# Minibinder substitutions against a DMP19 domain protein

The target was the DNA mimic protein DMP19 C-terminal domain-containing protein from Arachnia propionica, possibly a single domain of it. All structures and binding effects were predicted in silico, and none was measured.

Target sequence: MLVDHIVVSRESIRNSDVYAVIESNISVVNYLLEEGAEPGELSPDALGSYYVDYYLAEVMNGGISQFMFNCSGDHQVLDHITYALPLLGATGHAGLFSEVRARWDAMDAEEKRVFFDGGLFNSPDPFEGISDRVYELNGSEDLIELNSAFIRNHPNLEVIRLKRLEAHLAGIIRTIPDLAARLAERERLAEENKPRYARIIDVICEEYGMELVRITAGDPGFIHEDEERVAWHFLTDHGHYSMVDMGERAVVFDDDGDEIAVVDIARVPAG

Starting design, a 77-residue minibinder: MKIIIISEDEDYVGGKIIVFTKESAERHLTEKQKEQAVEALIIIAKSRGLDKLVEELEKGDPKDIDLAEYIEKIEEV

Modelled complex:
Amino acid sequence: MLVDHIVVSRESIRNSDVYAVIESNISVVNYLLEEGAEPGELSPDALGSYYVDYYLAEVMNGGISQFMFNCSGDHQVLDHITYALPLLGATGHAGLFSEVRARWDAMDAEEKRVFFDGGLFNSPDPFEGISDRVYELNGSEDLIELNSAFIRNHPNLEVIRLKRLEAHLAGIIRTIPDLAARLAERERLAEENKPRYARIIDVICEEYGMELVRITAGDPGFIHEDEERVAWHFLTDHGHYSMVDMGERAVVFDDDGDEIAVVDIARVPAG
Amino acid sequence: MKIIIISEDEDYVGGKIIVFTKESAERHLTEKQKEQAVEALIIIAKSRGLDKLVEELEKGDPKDIDLAEYIEKIEEV
Repeated sequence: MLVDHIVVSRESIRNSDVYAVIESNISVVNYLLEEGAEPGELSPDALGSYYVDYYLAEVMNGGISQFMFNCSGDHQVLDHITYALPLLGATGHAGLFSEVRARWDAMDAEEKRVFFDGGLFNSPDPFEGISDRVYELNGSEDLIELNSAFIRNHPNLEVIRLKRLEAHLAGIIRTIPDLAARLAERERLAEENKPRYARIIDVICEEYGMELVRITAGDPGFIHEDEERVAWHFLTDHGHYSMVDMGERAVVFDDDGDEIAVVDIARVPAG
Repeated sequence: MKIIIISEDEDYVGGKIIVFTKESAERHLTEKQKEQAVEALIIIAKSRGLDKLVEELEKGDPKDIDLAEYIEKIEEV
């Protein structure tokens, strides 16, 4: 275990804003994971606090469907939330989250595929009614208050002055014996698991002899042939382009919005 | 309207899709992800010909930009 306890800044503890300690833990967890730590190497209580607030933020923004879409139904994310809600004393929320998981688990593979293929934007909400119950329950079981108290009263809390915090965390990361190899494996897996839109852009760049610099944006409000479609923007060594996925073909636009190509993408797997 | 924003997370080529409708989702973004979200808003506003919004977004410090506010402004036009 690289870090078996919760780490926050002293400034967050002394801040009158109840949320400050939650935010500090989020920043610490984000730093450690980004720099090469794996979830299994961090405190389950730090991750629990992190993912409970992630759940709250996603639900308050776009309901439980947004939460589930954005976490990709990741069983580990769901398990962190299930673990932490009772520890926070959020028993009502724990019951509601159990209902969320039951509905998700009742969906078969085809239903889940339809959900991820655009169900958030164009399909009935499979969690209809539960989001409103979360909003109401949070009035009496305030997750920010409970989560903040959980961190502040935690028996394994480490408090570091903000000016020393990054150096402290960098010191922890330096103890990873295989860090460079670990980061290289992450890059390899990311390439192996890249999404369909990224694979389509690779095909486009390959066909026109372009080097992809980065995918820059997805615009779901783009109108093509009188239908809303996601326009995927990407930057290359030849300039900035966008494309829409039409299934067996991709339509490519230049930065003036003019259609400049149609590319056969039948060889790209459906998902 | 929801805007899909691509994060250049080192764990993913092409980044992570982030769906926004209100400001609460912003608080789990890393500093780099917040910068990428603002860049994405600029790109979308440019593609829609919203020159005033592009100017506002380009002048602002990414960490101070309210993503939900600008998503709503793009939607209203």

The binder's first strand lay along a target strand, with a backbone hydrogen bond between I4 and target G218. I4 also packed on target P220 and W232, I6 on target I215 and T216, and K2 and V19 on target F121. From the second helix, I43 rested on target H233 and H240 and I44 on target D219, while E39 and R48 formed salt bridges with target R214 and D219, respectively.

Each candidate was made from the best design so far, called the parent, and compared with it.

## The binder's strands and target D219

K16A+I18L changed the second strand, where K16 only grazed target N70 and I18 had no lasting target contact. Introducing the pair increased predicted affinity, and this candidate became the parent. L18 packed on target N61, while A16 brushed target E58 and N70. Elsewhere, I4 reached target F121 and K2 hydrogen-bonded to the backbone of target L120. Leucine, which branches farther from the backbone, may reach the surface better than isoleucine, although neither substitution was tested alone.

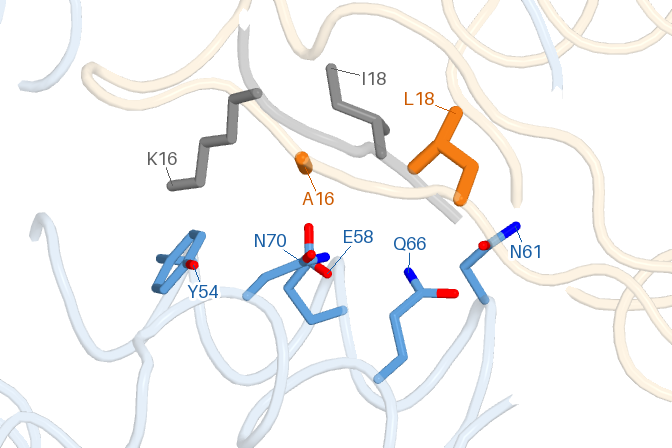
K16A+I18L near target E58, N61 and N70, with old side chains in gray, new ones in orange and target residues in blue. Each close-up shows one of several predicted models, with close polar atoms joined by dashes; some don't hold up in repeat predictions, and the text doesn't count them.

In I4M+D11R, the outgoing I4 packed on target F121, and D11 made a backbone hydrogen bond to target N30. The resulting binder was predicted to be about as tight as the parent, which was kept. M4 packed on target F121 and W232 and paired with the backbone of target G218, while R11 preserved the N30 bond. Methionine probably served as another flexible hydrophobic filler, and a backbone bond need not depend on side-chain charge.

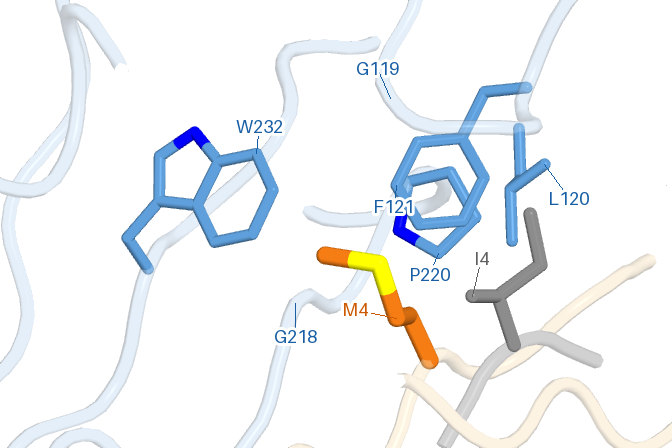
I4M beside target F121, G218, P220 and W232.

V19T+R48Q replaced a valine whose backbone bonded to target Q66 and an arginine that paired with target D219 and packed on target G221. The pair greatly weakened predicted binding and was dropped. No reliable pose emerged, so new contacts could not be read. Glutamine cannot form a salt bridge, and threonine puts a hydroxyl in place of a methyl group; either could have contributed.

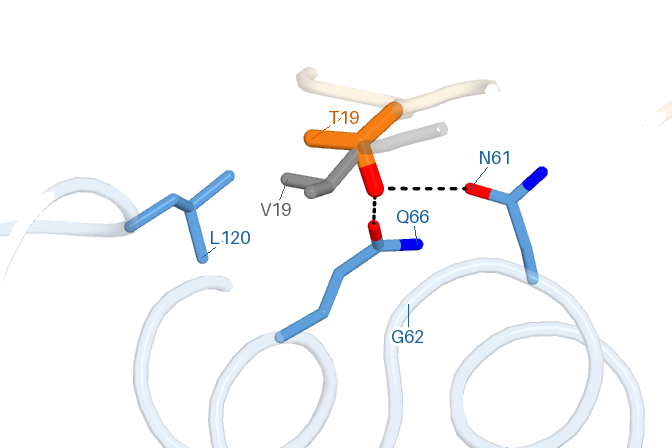
V19T near target N61, Q66 and L120.

I5A+R48E again replaced the partner of target D219, along with I5, which made no persistent target contact. Introducing these substitutions decreased predicted affinity, and the parent stayed. A5 remained out of contact, but E48 put a negative charge close to target D219. Turning an attraction into a repulsion was the likeliest cause.

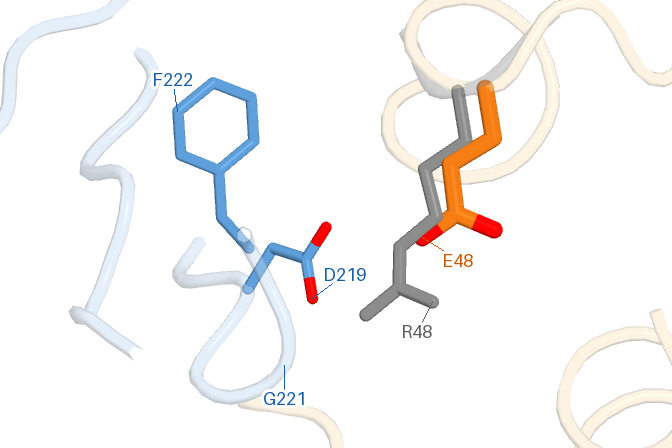
R48E beside target D219, G221 and F222.

I6V+D61E shortened I6, which in this parent only skimmed target T216, A217 and W232, and lengthened binder D61, a loop residue without stable target contacts. The candidate was modelled as a tighter binder and became the parent. V6 packed on target I215, while E61 stayed clear of the target. Valine keeps the β-branching that favors strands, and its smaller size may have let the strand settle closer.

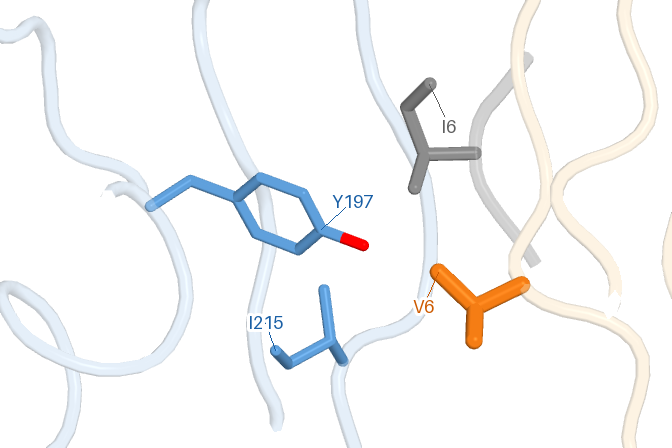
I6V near target Y197 and I215, with the old binder laid onto the new pose.

## The binder's third helix and its preceding loop

L50N+L53I changed one leucine in the loop and one in the helix, neither in steady contact with the target. The substitutions weakened predicted binding and were not kept. The new residues made no lasting contacts either, but the pose shifted: K2 lost its bond to target L120, and I44 gained packing on target A217. Local contacts did not explain the result. A polar asparagine or a β-branched residue in the helix may have disturbed the binder's own packing.

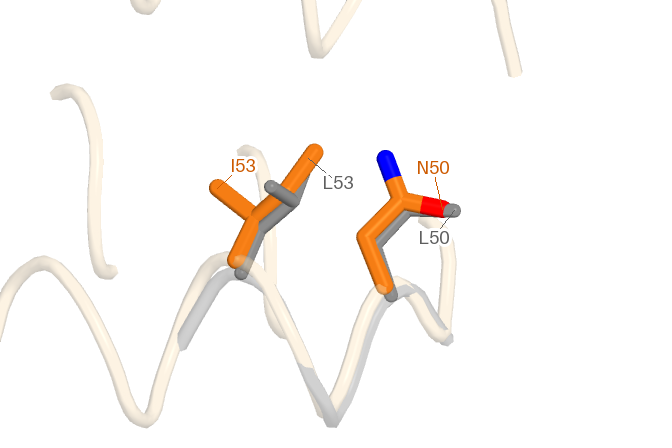
L50N+L53I, with the old binder laid onto the new pose and no target residue close enough to draw.

## The strands around target F121 and W232

V19A+F20M altered V19, which packed on target F121 and bonded through its backbone to target Q66, and F20, which lightly touched target N61. Introducing them lowered predicted affinity, so the parent was retained. A19 made backbone bonds to target N61 and Q66 and packed on target L120, but no longer on F121. M20 still only grazed N61. The added hydrogen bonding apparently did not make up for reduced hydrophobic packing, either against the target or within the binder.

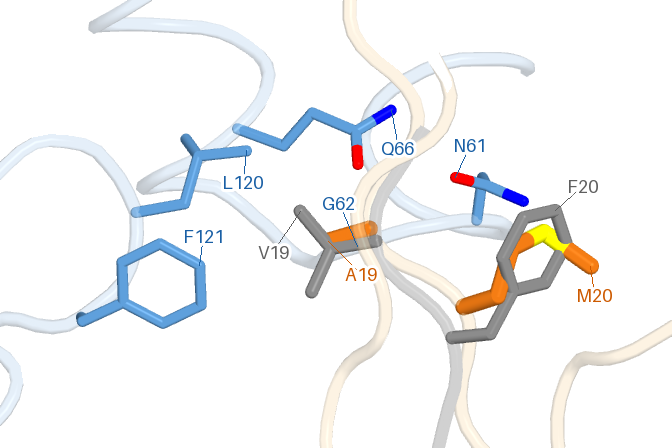
V19A+F20M near target N61, Q66, L120 and F121.

I5A+E72Q revisited I5, now brushing target T216, together with E72, which sat in the fourth helix without a regular target contact. This binder was predicted to be tighter and became the parent. The contacts at both positions were unchanged, but neighboring V6 gained a backbone hydrogen bond with target T216 and packing on target T216 and A217. Less bulk at position 5 may have eased strand pairing, though E72Q could also have contributed. The result further implicated R48E in the earlier loss with I5A+R48E.

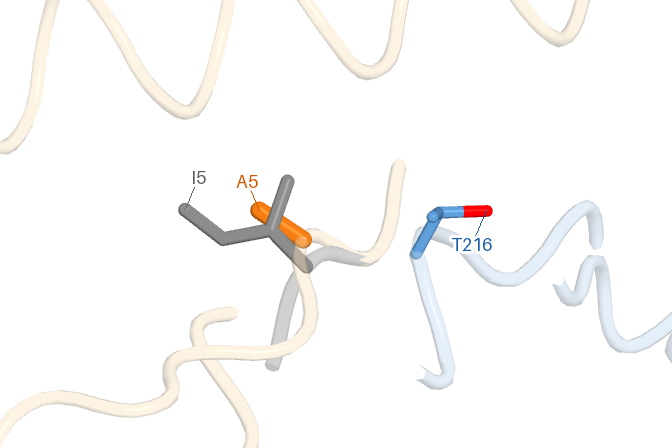
I5A beside target T216.

K2R+I3L replaced K2, hydrogen-bonded to the backbone of target L120, and I3, which just reached target G218. The pair weakened computed binding and was discarded. R2 formed a salt bridge with target E228 in place of the L120 bond, and L3 packed on target F121. Meanwhile, I4 lost its packing on target P220 and W232, and R27 lost its bond to the backbone of target N61. The new contacts seemed to come at the cost of the strand's existing fit.

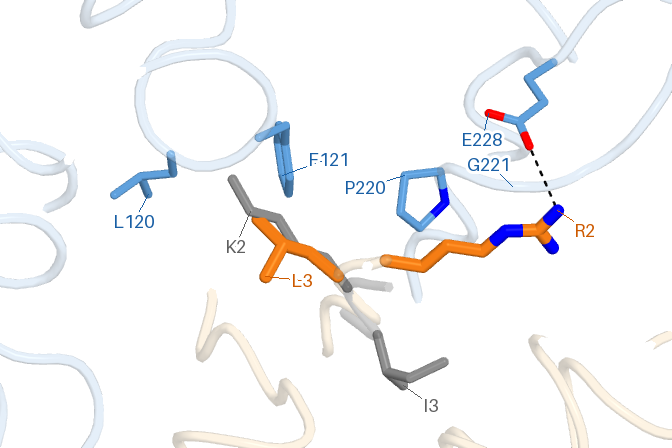
K2R+I3L among target L120, F121, P220 and E228, with the old binder laid onto the new pose.

I4F+I17Q changed two isoleucines that both packed on target F121 and W232. I4 also touched target G218 and P220, and I17 touched target F69 and Y197. Introducing the pair sharply decreased predicted affinity, and the parent stood. Both positions kept their backbone bonds, but F4 lost contact with target F121, and Q17 traded its aromatic packing for a hydrogen bond to target Y197. A polar amide probably suited this aromatic patch poorly, and the rigid phenylalanine may have added to the loss.

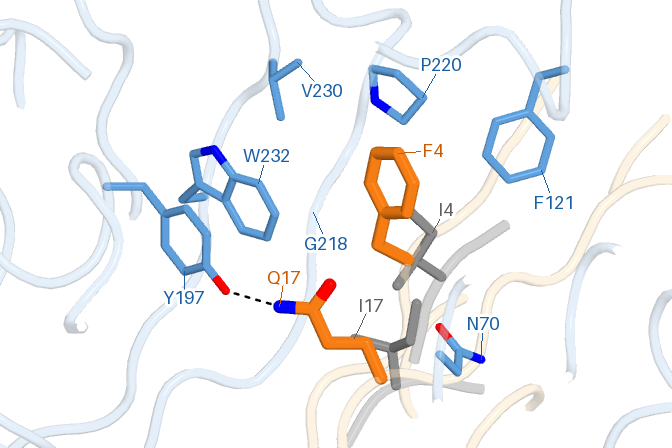
I4F+I17Q among target N70, F121, Y197 and W232.

V6I+I44V enlarged V6, which packed on target I215, T216, A217 and W232 and paired with the T216 backbone, and trimmed I44, which rested on target D219. The result was a looser binder in the model and was set aside. I6 lost the backbone bond and the A217 contact, while V44 still packed on D219. Binder L18 also lost contact with target N61. Consistent with the earlier I6V+D61E result, the extra carbon at position 6 may have held the strands apart.

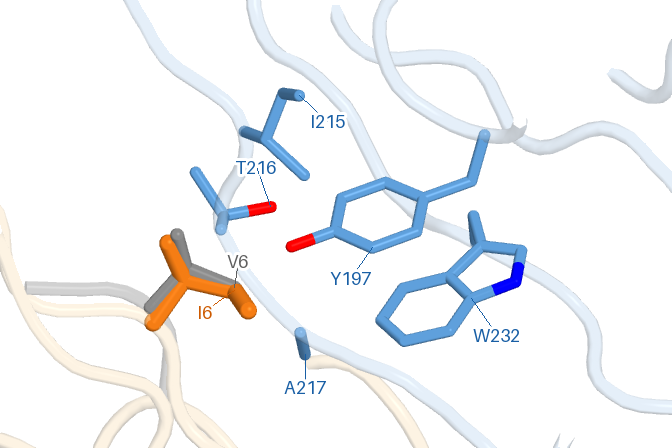
V6I against target I215, T216, A217 and W232.

M1I+A5P changed two residues with only glancing contacts, M1 to target D219 and A5 to target T216. The substitutions severely weakened predicted binding and were not carried forward. Neither new residue held a target contact, the pose moved, and I4 lost both its backbone bond to target G218 and its packing on target F121. Proline lacks a backbone NH and restricts the chain's shape, so it probably distorted the pairing strand.

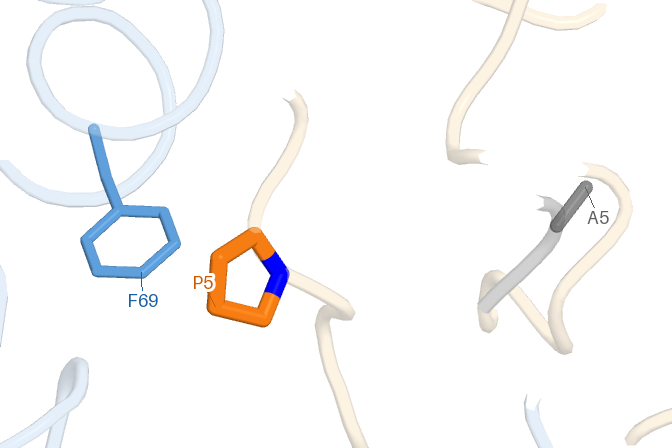
A5P with target F69, the old binder laid onto the new pose.

## The loop leading into the second strand

V13P+G15L replaced two residues that bonded through their backbones, V13 to target Y50 and G15 to target N70. Introducing them increased predicted affinity, and the candidate became the parent. Those bonds gave way to packing, with P13 on target N30 and L15 on target P195 and Y197. Binder Y12 gained a hydrogen bond to the backbone of target Y54. An acidic pairing between binder E10 and target E34 disappeared, though another arose between binder D11 and target E23. Proline may have stiffened the loop, while leucine covered hydrophobic surface that glycine could not reach.

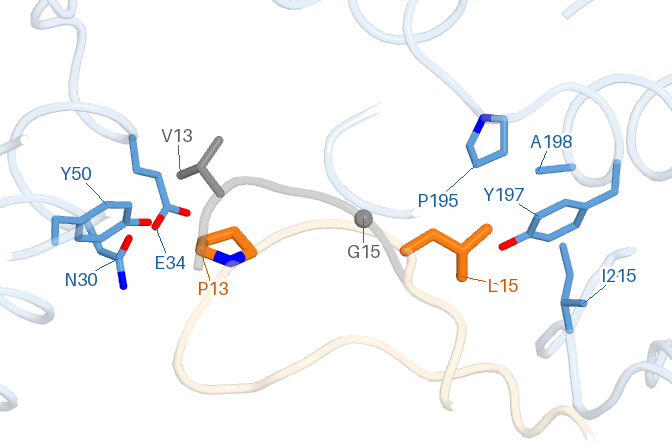
V13P+G15L near target N30, Y50, P195 and Y197.

## The second helix against the target's strands

I43N+I44Y replaced I43, packed on target T216, A217, H233 and H240, and I44, packed on target D219. The candidate was predicted to bind far more loosely than the parent and was dropped. The model gave no trustworthy placement from which to read contacts. Asparagine probably removed a hydrophobic anchor, and tyrosine may have crowded the helix face, but their effects could not be separated.

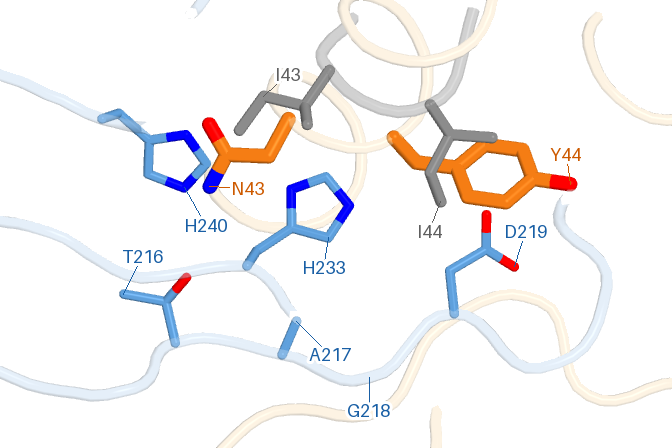
I43N+I44Y near target T216, A217, D219, H233 and H240.

## The complex as a whole

The best design overall was the V13P+G15L candidate, which carried I5A+I6V+V13P+G15L+K16A+I18L+D61E+E72Q relative to the start. It was predicted to bind far better than the starting design, with a confidently modelled interface.

Final design: MKIIAVSEDEDYPGLAILVFTKESAERHLTEKQKEQAVEALIIIAKSRGLDKLVEELEKGEPKDIDLAEYIQKIEEV

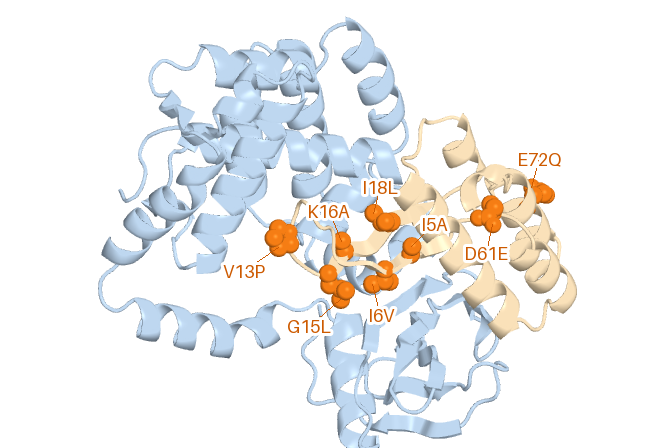
The final complex, with the target in pale blue, the binder in pale orange and side chains that differ from the start as orange spheres.

## What the target wants from a binder

Because substitutions came in pairs, preferences at single positions remained inferences. The predictions favored a binder strand paired with target T216 and G218, with isoleucine or perhaps methionine at position 4, a small residue at 5 and valine at 6. They favored aliphatic side chains on the patch formed by target F69, F121, Y197 and W232, supplied by binder I4 and I17 and extended toward target P195 by L15. Binder P13, L18 and V19 suited the adjoining surface, where Y12 packed among target I26, Y50 and Y54 and R27 bonded to target M60, N61 and Y135.

On the second helix, the predictions favored isoleucines at 43 and 44, flanked by charges complementary to the target: E39 for target R214 and R48 for target D219. They disfavored an acid facing D219, proline in the pairing strand, extra bulk at 6, polar residues at 17 or 43, and replacing the leucines at 50 and 53 together. New salt bridges or hydrogen bonds did not improve predicted binding when they came at the expense of the central hydrophobic packing.